# Varying an antibody Fv against a bacterial HMA domain

The target was an HMA domain-containing protein from Betaproteobacteria, and the binder was an antibody Fv.

Target sequence: MIALEVNDMTCGHCARTITKAVNATDRNAKVTIDLSQHVVTIEPVMAIAEDLSSAVREAGCTRVPRCRPLP

Starting Fv sequences: VH: QVQLQESGAGLVKPSETLSLTCGVAGGSVSDKFWSWIRQPPGKGLEWIGEILSSSLLEYNPSLKSRVTISVDTSKSQFSLKLSSVTAADTAVYYCARSDEDDSGDYYIAYWGQGTLVTVSS VL: DIQMTQSPSILSASVGDRVTITCRASQSVYRSLAWYQQKPGKAPTLVIYDASTLYSGVPSRFSGTESGTEFTLTISSLQPDDFATYYCQQSYNYPMTFGQGTKLEIK

This is the structural model for those sequences.
Amino acid sequence: MIALEVNDMTCGHCARTITKAVNATDRNAKVTIDLSQHVVTIEPVMAIAEDLSSAVREAGCTRVPRCRPLP
Amino acid sequence: QVQLQESGAGLVKPSETLSLTCGVAGGSVSDKFWSWIRQPPGKGLEWIGEILSSSLLEYNPSLKSRVTISVDTSKSQFSLKLSSVTAADTAVYYCARSDEDDSGDYYIAYWGQGTLVTVSS
Amino acid sequence: DIQMTQSPSILSASVGDRVTITCRASQSVYRSLAWYQQKPGKAPTLVIYDASTLYSGVPSRFSGTESGTEFTLTISSLQPDDFATYYCQQSYNYPMTFGQGTKLEIK
């Protein structure tokens, strides 16, 4: 089980983008989003932790035009 | 194209578990966001939760302790379980597909027909 | 939670009228707002998404606008098929929330 802090995950659009990116990397992985704590929890099936953390980082919430980061 | 159909018991006793299944025809259940929405008779719409494959995005906080949504890709179905029901859970239950395009536009264009679940002794 | 408040709750109008329904968000939802139409005994149907984009097959007499946290649905010339209940819905943050609805009735 992998827990990643995504500080700029502040809206549902970013949560959906990250979840799609993780499922594209590890199709059967279980992803749980906690927007209040800005945490993504992943139970991997096929991918290693480095691949999953890279997928989350590459997806990036700052590139989601419909979210605004908190001041 | 994509067609959604709710099924399950229309009458549930208080304190028991409401259990519904949404059958998905004309498309894959993988890589899509699936939602449950309910509407008490004569009242407005309440979003219950959203899931992508086996990955939970969120449940409505007002229901979170009692609700489970799951996907069965082998049967092209997703389901809703709501435990410890009361008369307040009497509603028409809709399954739906939530779409988000490449621009991030979010909308719910595909709805099931709805099924009334009555909670009564 | 982001509260969506619709006004009016009930709107009486005649065929051919221009009608406007308002939805106000309790905080900014940017353009993450959709409008749905619902007829008695039927599932909701999508009318507008992204605040102002008409869904495929929706008549051009429907339009949406935004200003800050206030969103409007306008029907420029009301038709018999348009008498229904309308809901706004924000998709900016979880939980997804709907307005309480506006029932558009024949006068």

Residues are numbered sequentially along each chain, without a standard antibody scheme. All structures and binding outcomes described here were predicted by computation, and none was measured in an experiment.

## The site

The starting Fv covered a helical stretch of the target carrying His13, Arg16, Thr19, Lys20 and Asn23. Target Arg16 lay among heavy-chain Phe33, Leu57 and Tyr106, while heavy-chain Glu100 formed salt bridges with both Arg16 and Lys20. CDR-H2 reached target Ala29 and Val31, and CDR-L3 met Cys11 and Gly12. Another basic target residue, Arg66, was engaged by CDR-H3 and light-chain Asp50.

## Trial 1: heavy-chain L57I + Y106L

Leu57 in CDR-H2 and Tyr106 in CDR-H3 both rested against target Arg16. With isoleucine and leucine in their respective places, the variant scored below the starting design and was set aside. No reliable bound structure emerged, so neither a particular contact nor either mutation could be blamed.

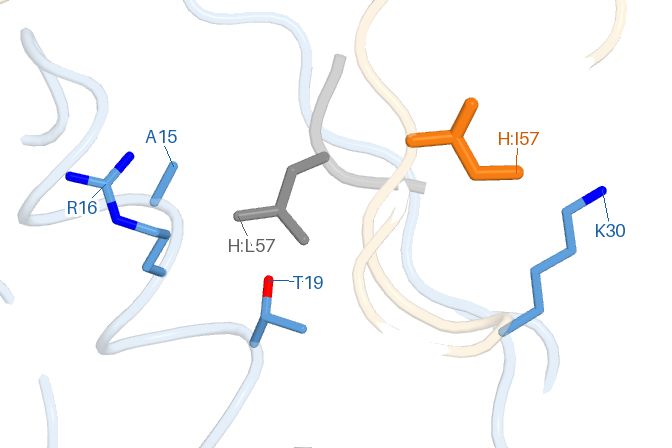
Heavy-chain L57I near target Ala15, Arg16, Thr19 and Lys30, with the old side chain in gray, the new one in orange and target residues in blue. Here and below, any dashes link polar atoms that lie close in one sampled model; some don't hold up in repeat predictions, and the text doesn't count them.

## Trial 2: heavy-chain D105A

Asp105 in CDR-H3, which formed a salt bridge with target Arg66, was shortened to alanine. The modelled interaction got stronger, and this became the best design so far.

Ala105 only grazed Arg66, but heavy-chain Ser103 gained a hydrogen bond to that arginine. Light-chain Tyr92 also bonded to the backbone of target Cys67, while heavy-chain Glu100 lost its bond to target His13. Since light-chain Asp50 already paired with Arg66, another carboxylate may not have repaid the cost of shedding its water.

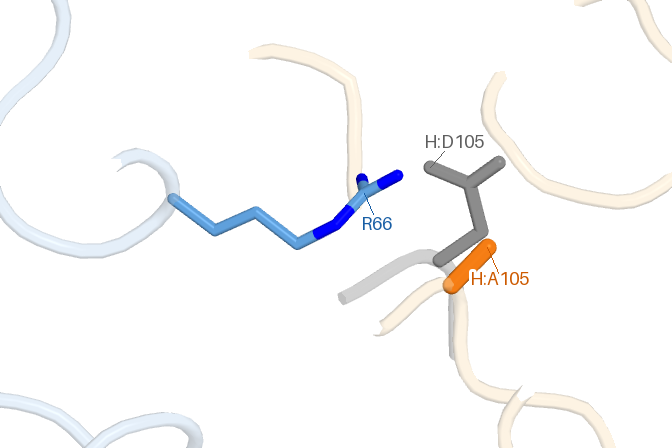
Heavy-chain D105A beside target Arg66.

## Trial 3: heavy-chain S54N

Ser54 in CDR-H2, now in light contact with target Asn28, Ala29 and Lys30, was replaced by asparagine. The mutation was predicted to be harmless but offered no gain, and it was not kept. The longer amide merely brushed Lys30, apparently finding no hydrogen-bond partner.

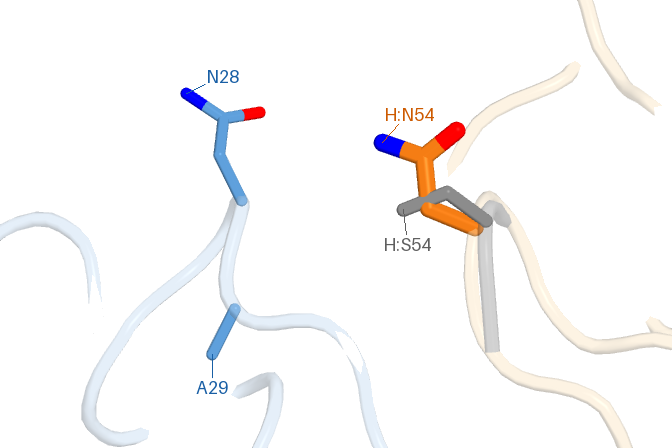
Heavy-chain S54N with target Asn28 and Ala29.

## Trial 4: light-chain Y92S

Tyr92 in CDR-L3 lay against target Cys11 and Cys67 and hydrogen-bonded to the backbones of Gly12 and Cys67. Serine here was expected to reduce affinity, so tyrosine stayed. Ser92 preserved only the backbone-to-backbone bond with Gly12. New packing by light-chain Tyr30 and Ser32 seemingly could not make up for the missing ring.

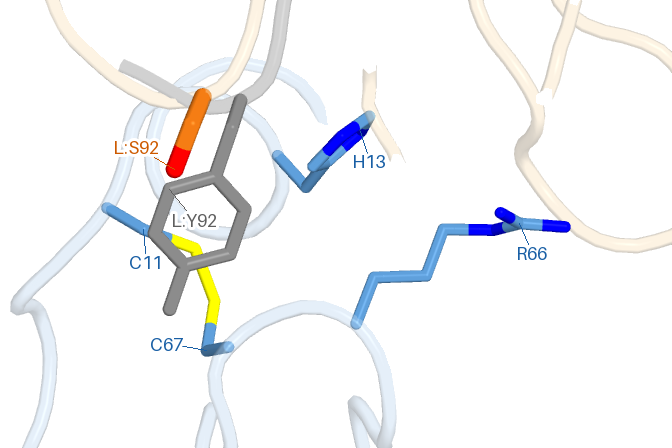
Light-chain Y92S among target Cys11, His13, Arg66 and Cys67.

## Trial 5: heavy-chain E50R

Glu50 in CDR-H2, at the edge of contact with target Arg16, was changed to arginine. This variant scored far below the best design so far and was dropped. Its position on the target could not be modelled with confidence. A plausible cause was the placement of a bulky positive group near Arg16, where a negative charge had been.

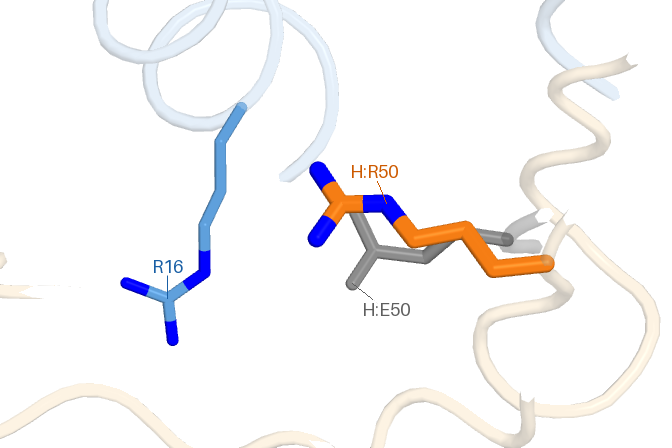
Heavy-chain E50R beside target Arg16.

## Trial 6: heavy-chain S53L + S54N

In CDR-H2, Ser53 became leucine and Ser54 became asparagine. The former had only skimmed target Asn23, and the latter Asn28, Ala29 and Lys30. The pair was predicted to be helpful and was carried forward with D105A.

Leu53 packed against target Arg27, and Asn54 hydrogen-bonded to the backbone of Asn28. Because S54N alone had made no difference, the gain probably required leucine, either for its own packing or for positioning the loop so that the amide could bond.

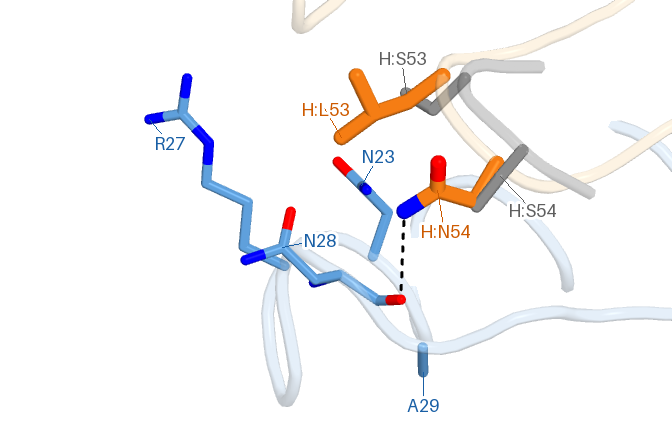
Heavy-chain S53L + S54N with target Asn23, Arg27, Asn28 and Ala29.

## Trial 7: light-chain Y30W

Tyr30 in CDR-L1, which made a glancing contact with target Arg66, was enlarged to tryptophan. Predicted affinity stayed about the same, and tyrosine was retained. The indole settled against target Pro69, a contact that may have been too peripheral to matter.

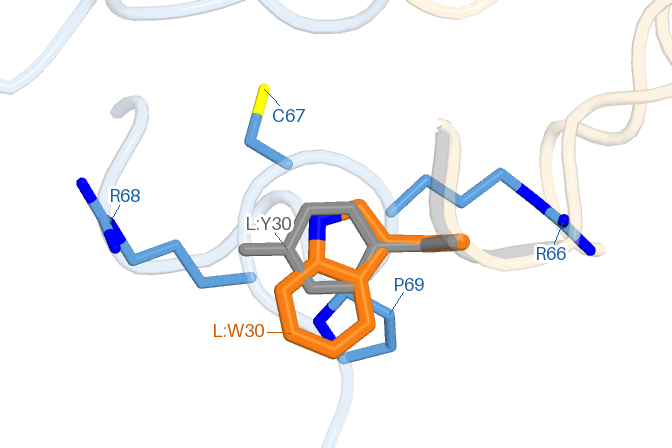
Light-chain Y30W near target Arg66, Cys67, Arg68 and Pro69.

## Trial 8: heavy-chain L52Q

Leu52 in CDR-H2 sat against Thr19, Lys20 and Asn23 on the target helix. With glutamine there, the modelled interaction got weaker, and the mutation was discarded. Gln52 still touched Thr19 and hydrogen-bonded to Asn23, but no longer packed against Lys20 or Asn23. The polar bond seemed a poor exchange for nonpolar coverage, even with heavy-chain Leu57 now reaching target Ala15.

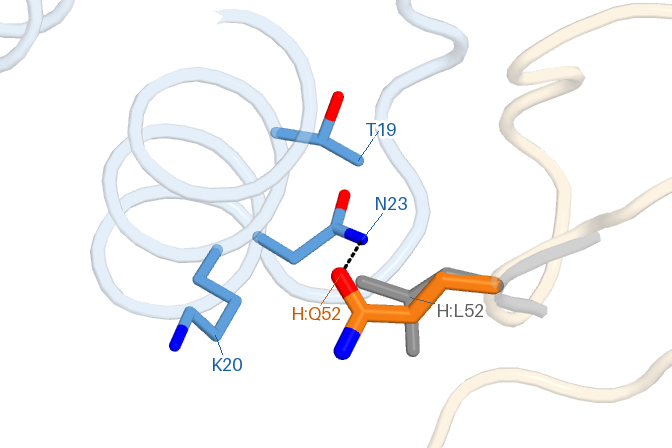
Heavy-chain L52Q facing target Thr19, Lys20 and Asn23.

## Trial 9: light-chain N93S

Asn93 in CDR-L3 packed against target Cys11 and hydrogen-bonded to the Gly12 backbone. Its mutation to serine was predicted to be harmful and was not adopted. Ser93 had only a faint contact with target Leu35, probably being too short to replace the amide. Heavy-chain Leu57 also lost its packing against target Thr19.

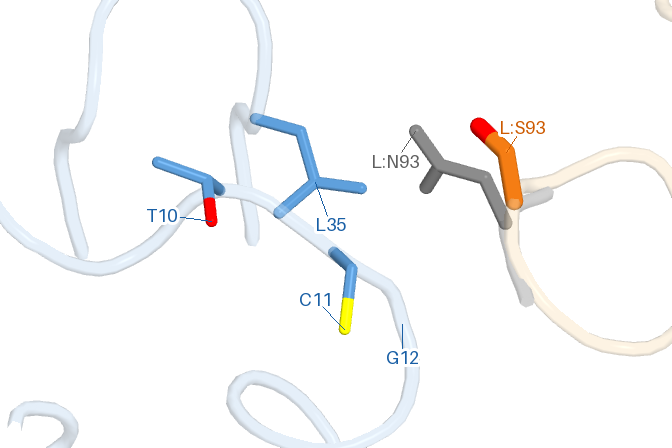
Light-chain N93S with target Thr10, Cys11, Gly12 and Leu35.

## Trial 10: heavy-chain L52N

Leu52, covering target Thr19, Lys20 and Asn23, was next replaced by asparagine, which is similar in size but polar. The variant scored below the best design so far, and leucine remained.

Like glutamine, Asn52 touched Thr19 and bonded to Asn23 while giving up Lys20. Heavy-chain Leu53 also left target Arg27, and Asn54 and Ser55 lost their bonds to the target backbone at Asn28 and Ala29. Gains elsewhere, including a salt bridge from heavy-chain Glu50 to target Arg16, did not compensate. Leucine may therefore have helped seat the surrounding loop.

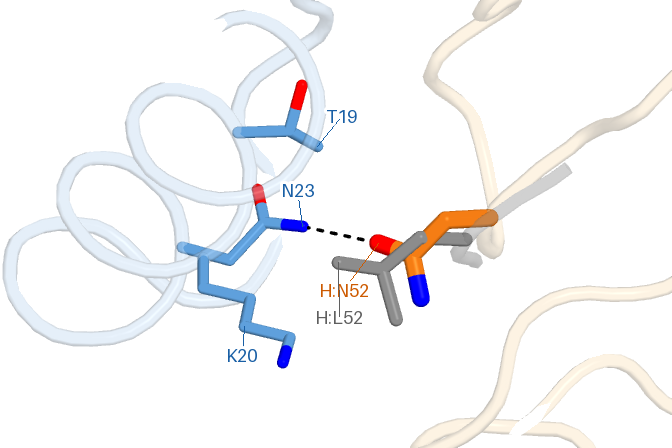
Heavy-chain L52N facing target Thr19, Lys20 and Asn23.

## Trial 11: light-chain N93Y

Tyrosine took the place of Asn93, the CDR-L3 partner of target Cys11 and Gly12. This was expected to reduce affinity, and asparagine was kept. Tyr93 just reached target Thr10, and the backbone of light-chain Ser91 lost its hydrogen bond to target Arg16. With both a smaller and a larger residue faring worse, the position appeared to depend on asparagine's particular length and bonding geometry.

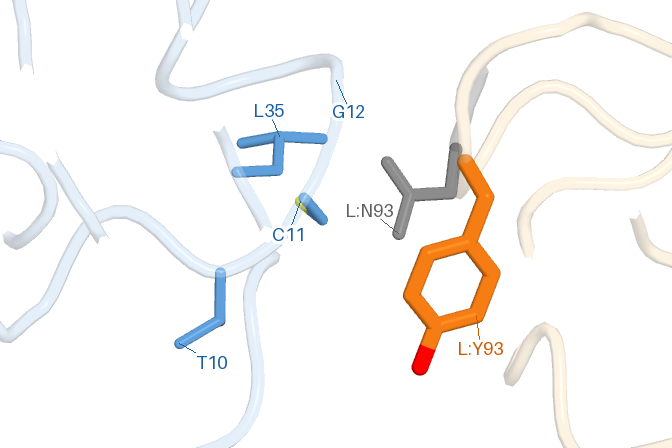
Light-chain N93Y with target Thr10, Cys11, Gly12 and Leu35.

## Trial 12: heavy-chain S103Q

Ser103 in CDR-H3 hydrogen-bonded to target Arg66 through both its backbone and its hydroxyl. The glutamine variant scored about level with the best design so far and was not taken forward. Only the backbone bond survived, suggesting that the hydroxyl contributed little and was unlikely to explain the earlier effect of D105A by itself.

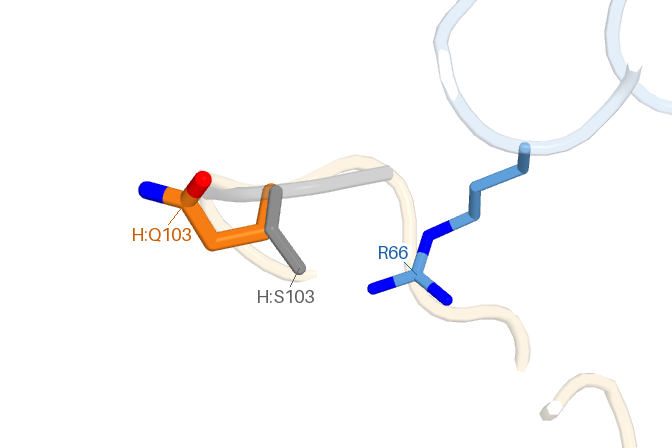
Heavy-chain S103Q beside target Arg66.

## Trial 13: heavy-chain F33Y + L52V

Phe33 in CDR-H1, lying against target Arg16 and Lys20, became tyrosine, while Leu52, against Thr19, Lys20 and Asn23, became valine. Together they weakened the modelled interaction, and neither was kept.

Tyr33 retained only Arg16 and Val52 only Thr19, and heavy-chain Asn54 lost its bond to target Asn28. Reduced packing around Lys20 was a likely cause, although the effects of the two mutations could not be separated.

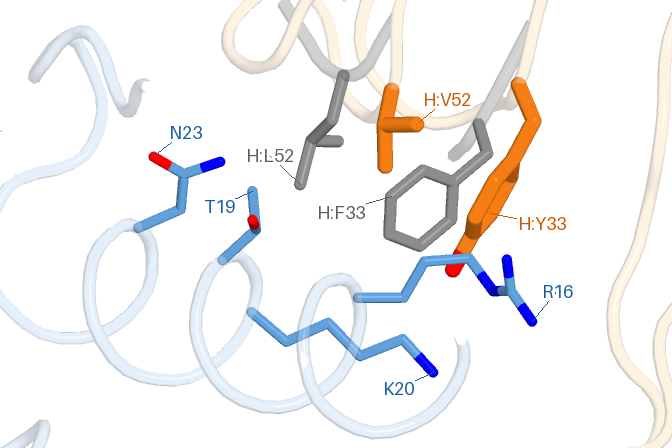
Heavy-chain F33Y + L52V with target Arg16, Thr19, Lys20 and Asn23.

## Trial 14: heavy-chain L56V

Leu56 in CDR-H2, in marginal contact with target Val31, was changed to valine. The mutation was expected to enhance affinity and joined the best design so far. Val56 touched Val31 just as lightly, so its contacts did not explain the result. A beta-branched residue might have steadied the loop.

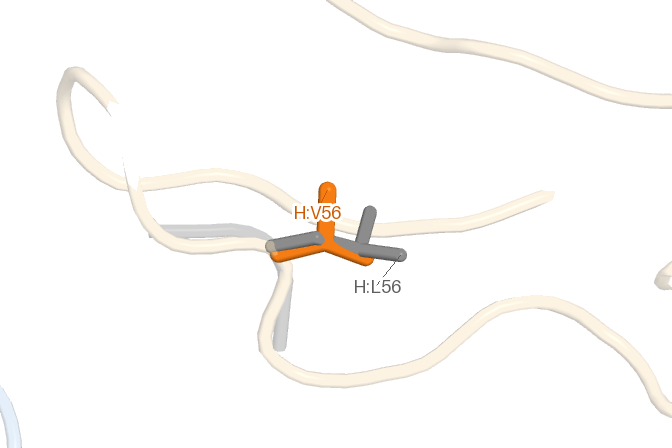
Heavy-chain L56V, with no target residue near enough to be drawn.

## Trial 15: light-chain V29I

Val29 in CDR-L1, which had no persistent contact with the target, was extended to isoleucine. The modelled interaction was essentially unchanged, and valine stayed. Ile29 likewise made no steady contact. Light-chain Arg31 came close to target Arg66, but this approach of like charges carried no evident net penalty.

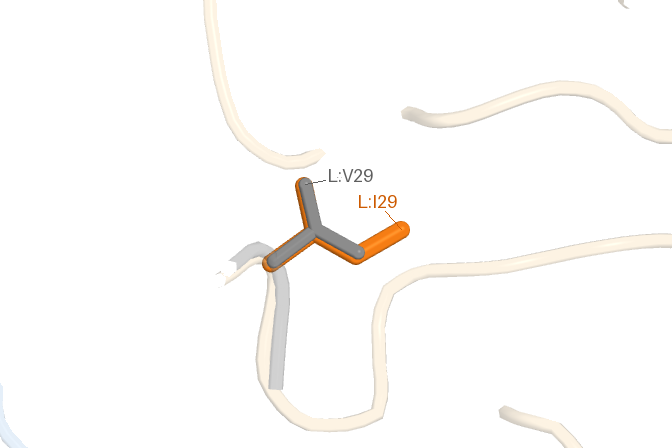
Light-chain V29I, with no target residue close enough to appear.

## Trial 16: light-chain Y92I

Isoleucine replaced Tyr92, which contacted target Cys11, Gly12 and Cys67. The mutation was predicted to be harmless, though without benefit, and was not adopted.

Ile92 lost the Cys67 contacts but kept the backbone bond to Gly12 and, unlike serine, the packing against Cys11. Light-chain Tyr30 gained contact with target Cys67 and Arg68, and light-chain Arg31 with target Leu70, while heavy-chain Gly104 lost its bond to target Arg66. The contrast with serine suggested that nonpolar bulk against Cys11 mattered more than aromaticity.

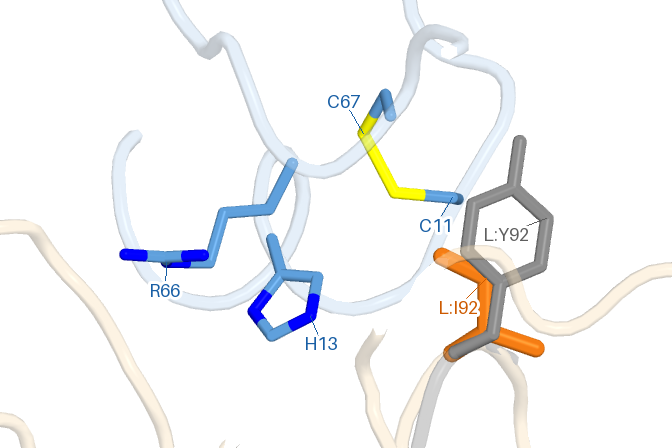
Light-chain Y92I among target Cys11, His13, Arg66 and Cys67.

## The final design

The best design overall carried heavy-chain S53L + S54N + L56V + D105A and an unchanged light chain. It scored far above the starting design, and its interface was predicted with confidence.

Final Fv sequences: VH: QVQLQESGAGLVKPSETLSLTCGVAGGSVSDKFWSWIRQPPGKGLEWIGEILLNSVLEYNPSLKSRVTISVDTSKSQFSLKLSSVTAADTAVYYCARSDEDDSGAYYIAYWGQGTLVTVSS VL: DIQMTQSPSILSASVGDRVTITCRASQSVYRSLAWYQQKPGKAPTLVIYDASTLYSGVPSRFSGTESGTEFTLTISSLQPDDFATYYCQQSYNYPMTFGQGTKLEIK

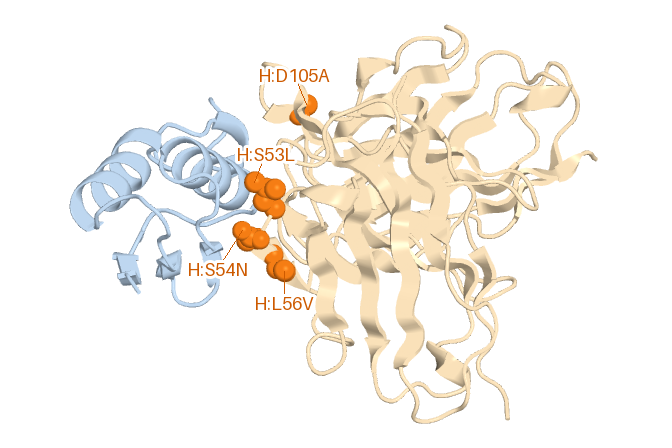
The final complex, with the target in pale blue, the binder in pale orange and the side chains that differ from the start as orange spheres.

## What the target wants from a binder

On the target helix, the predictions favored nonpolar packing combined with complementary charge. Heavy-chain Phe33, Leu57 and Tyr106 surrounded target Arg16, and heavy-chain Glu100 paired with Arg16 and Lys20. Leucine suited heavy-chain position 52, where it covered target Thr19, Lys20 and Asn23. Further along CDR-H2, the preference was for Leu53 together with Asn54, and for valine at 56.

Near target Cys11 and Gly12, the predictions favored a large hydrophobic residue at light-chain position 92 and asparagine at 93. At target Arg66, they favored alanine over aspartate at heavy-chain position 105, leaving light-chain Asp50 to supply the charge and CDR-H3 the hydrogen bonds. Light-chain positions 29 and 30 and heavy-chain position 103 tolerated the mutations tried.

The changes to avoid, by these predictions, were polar amides at heavy-chain position 52, serine at light-chain 92, serine or tyrosine at light-chain 93, and the heavy-chain pairs L57I + Y106L and F33Y + L52V. Most strongly disfavored was arginine at heavy-chain position 50, next to target Arg16.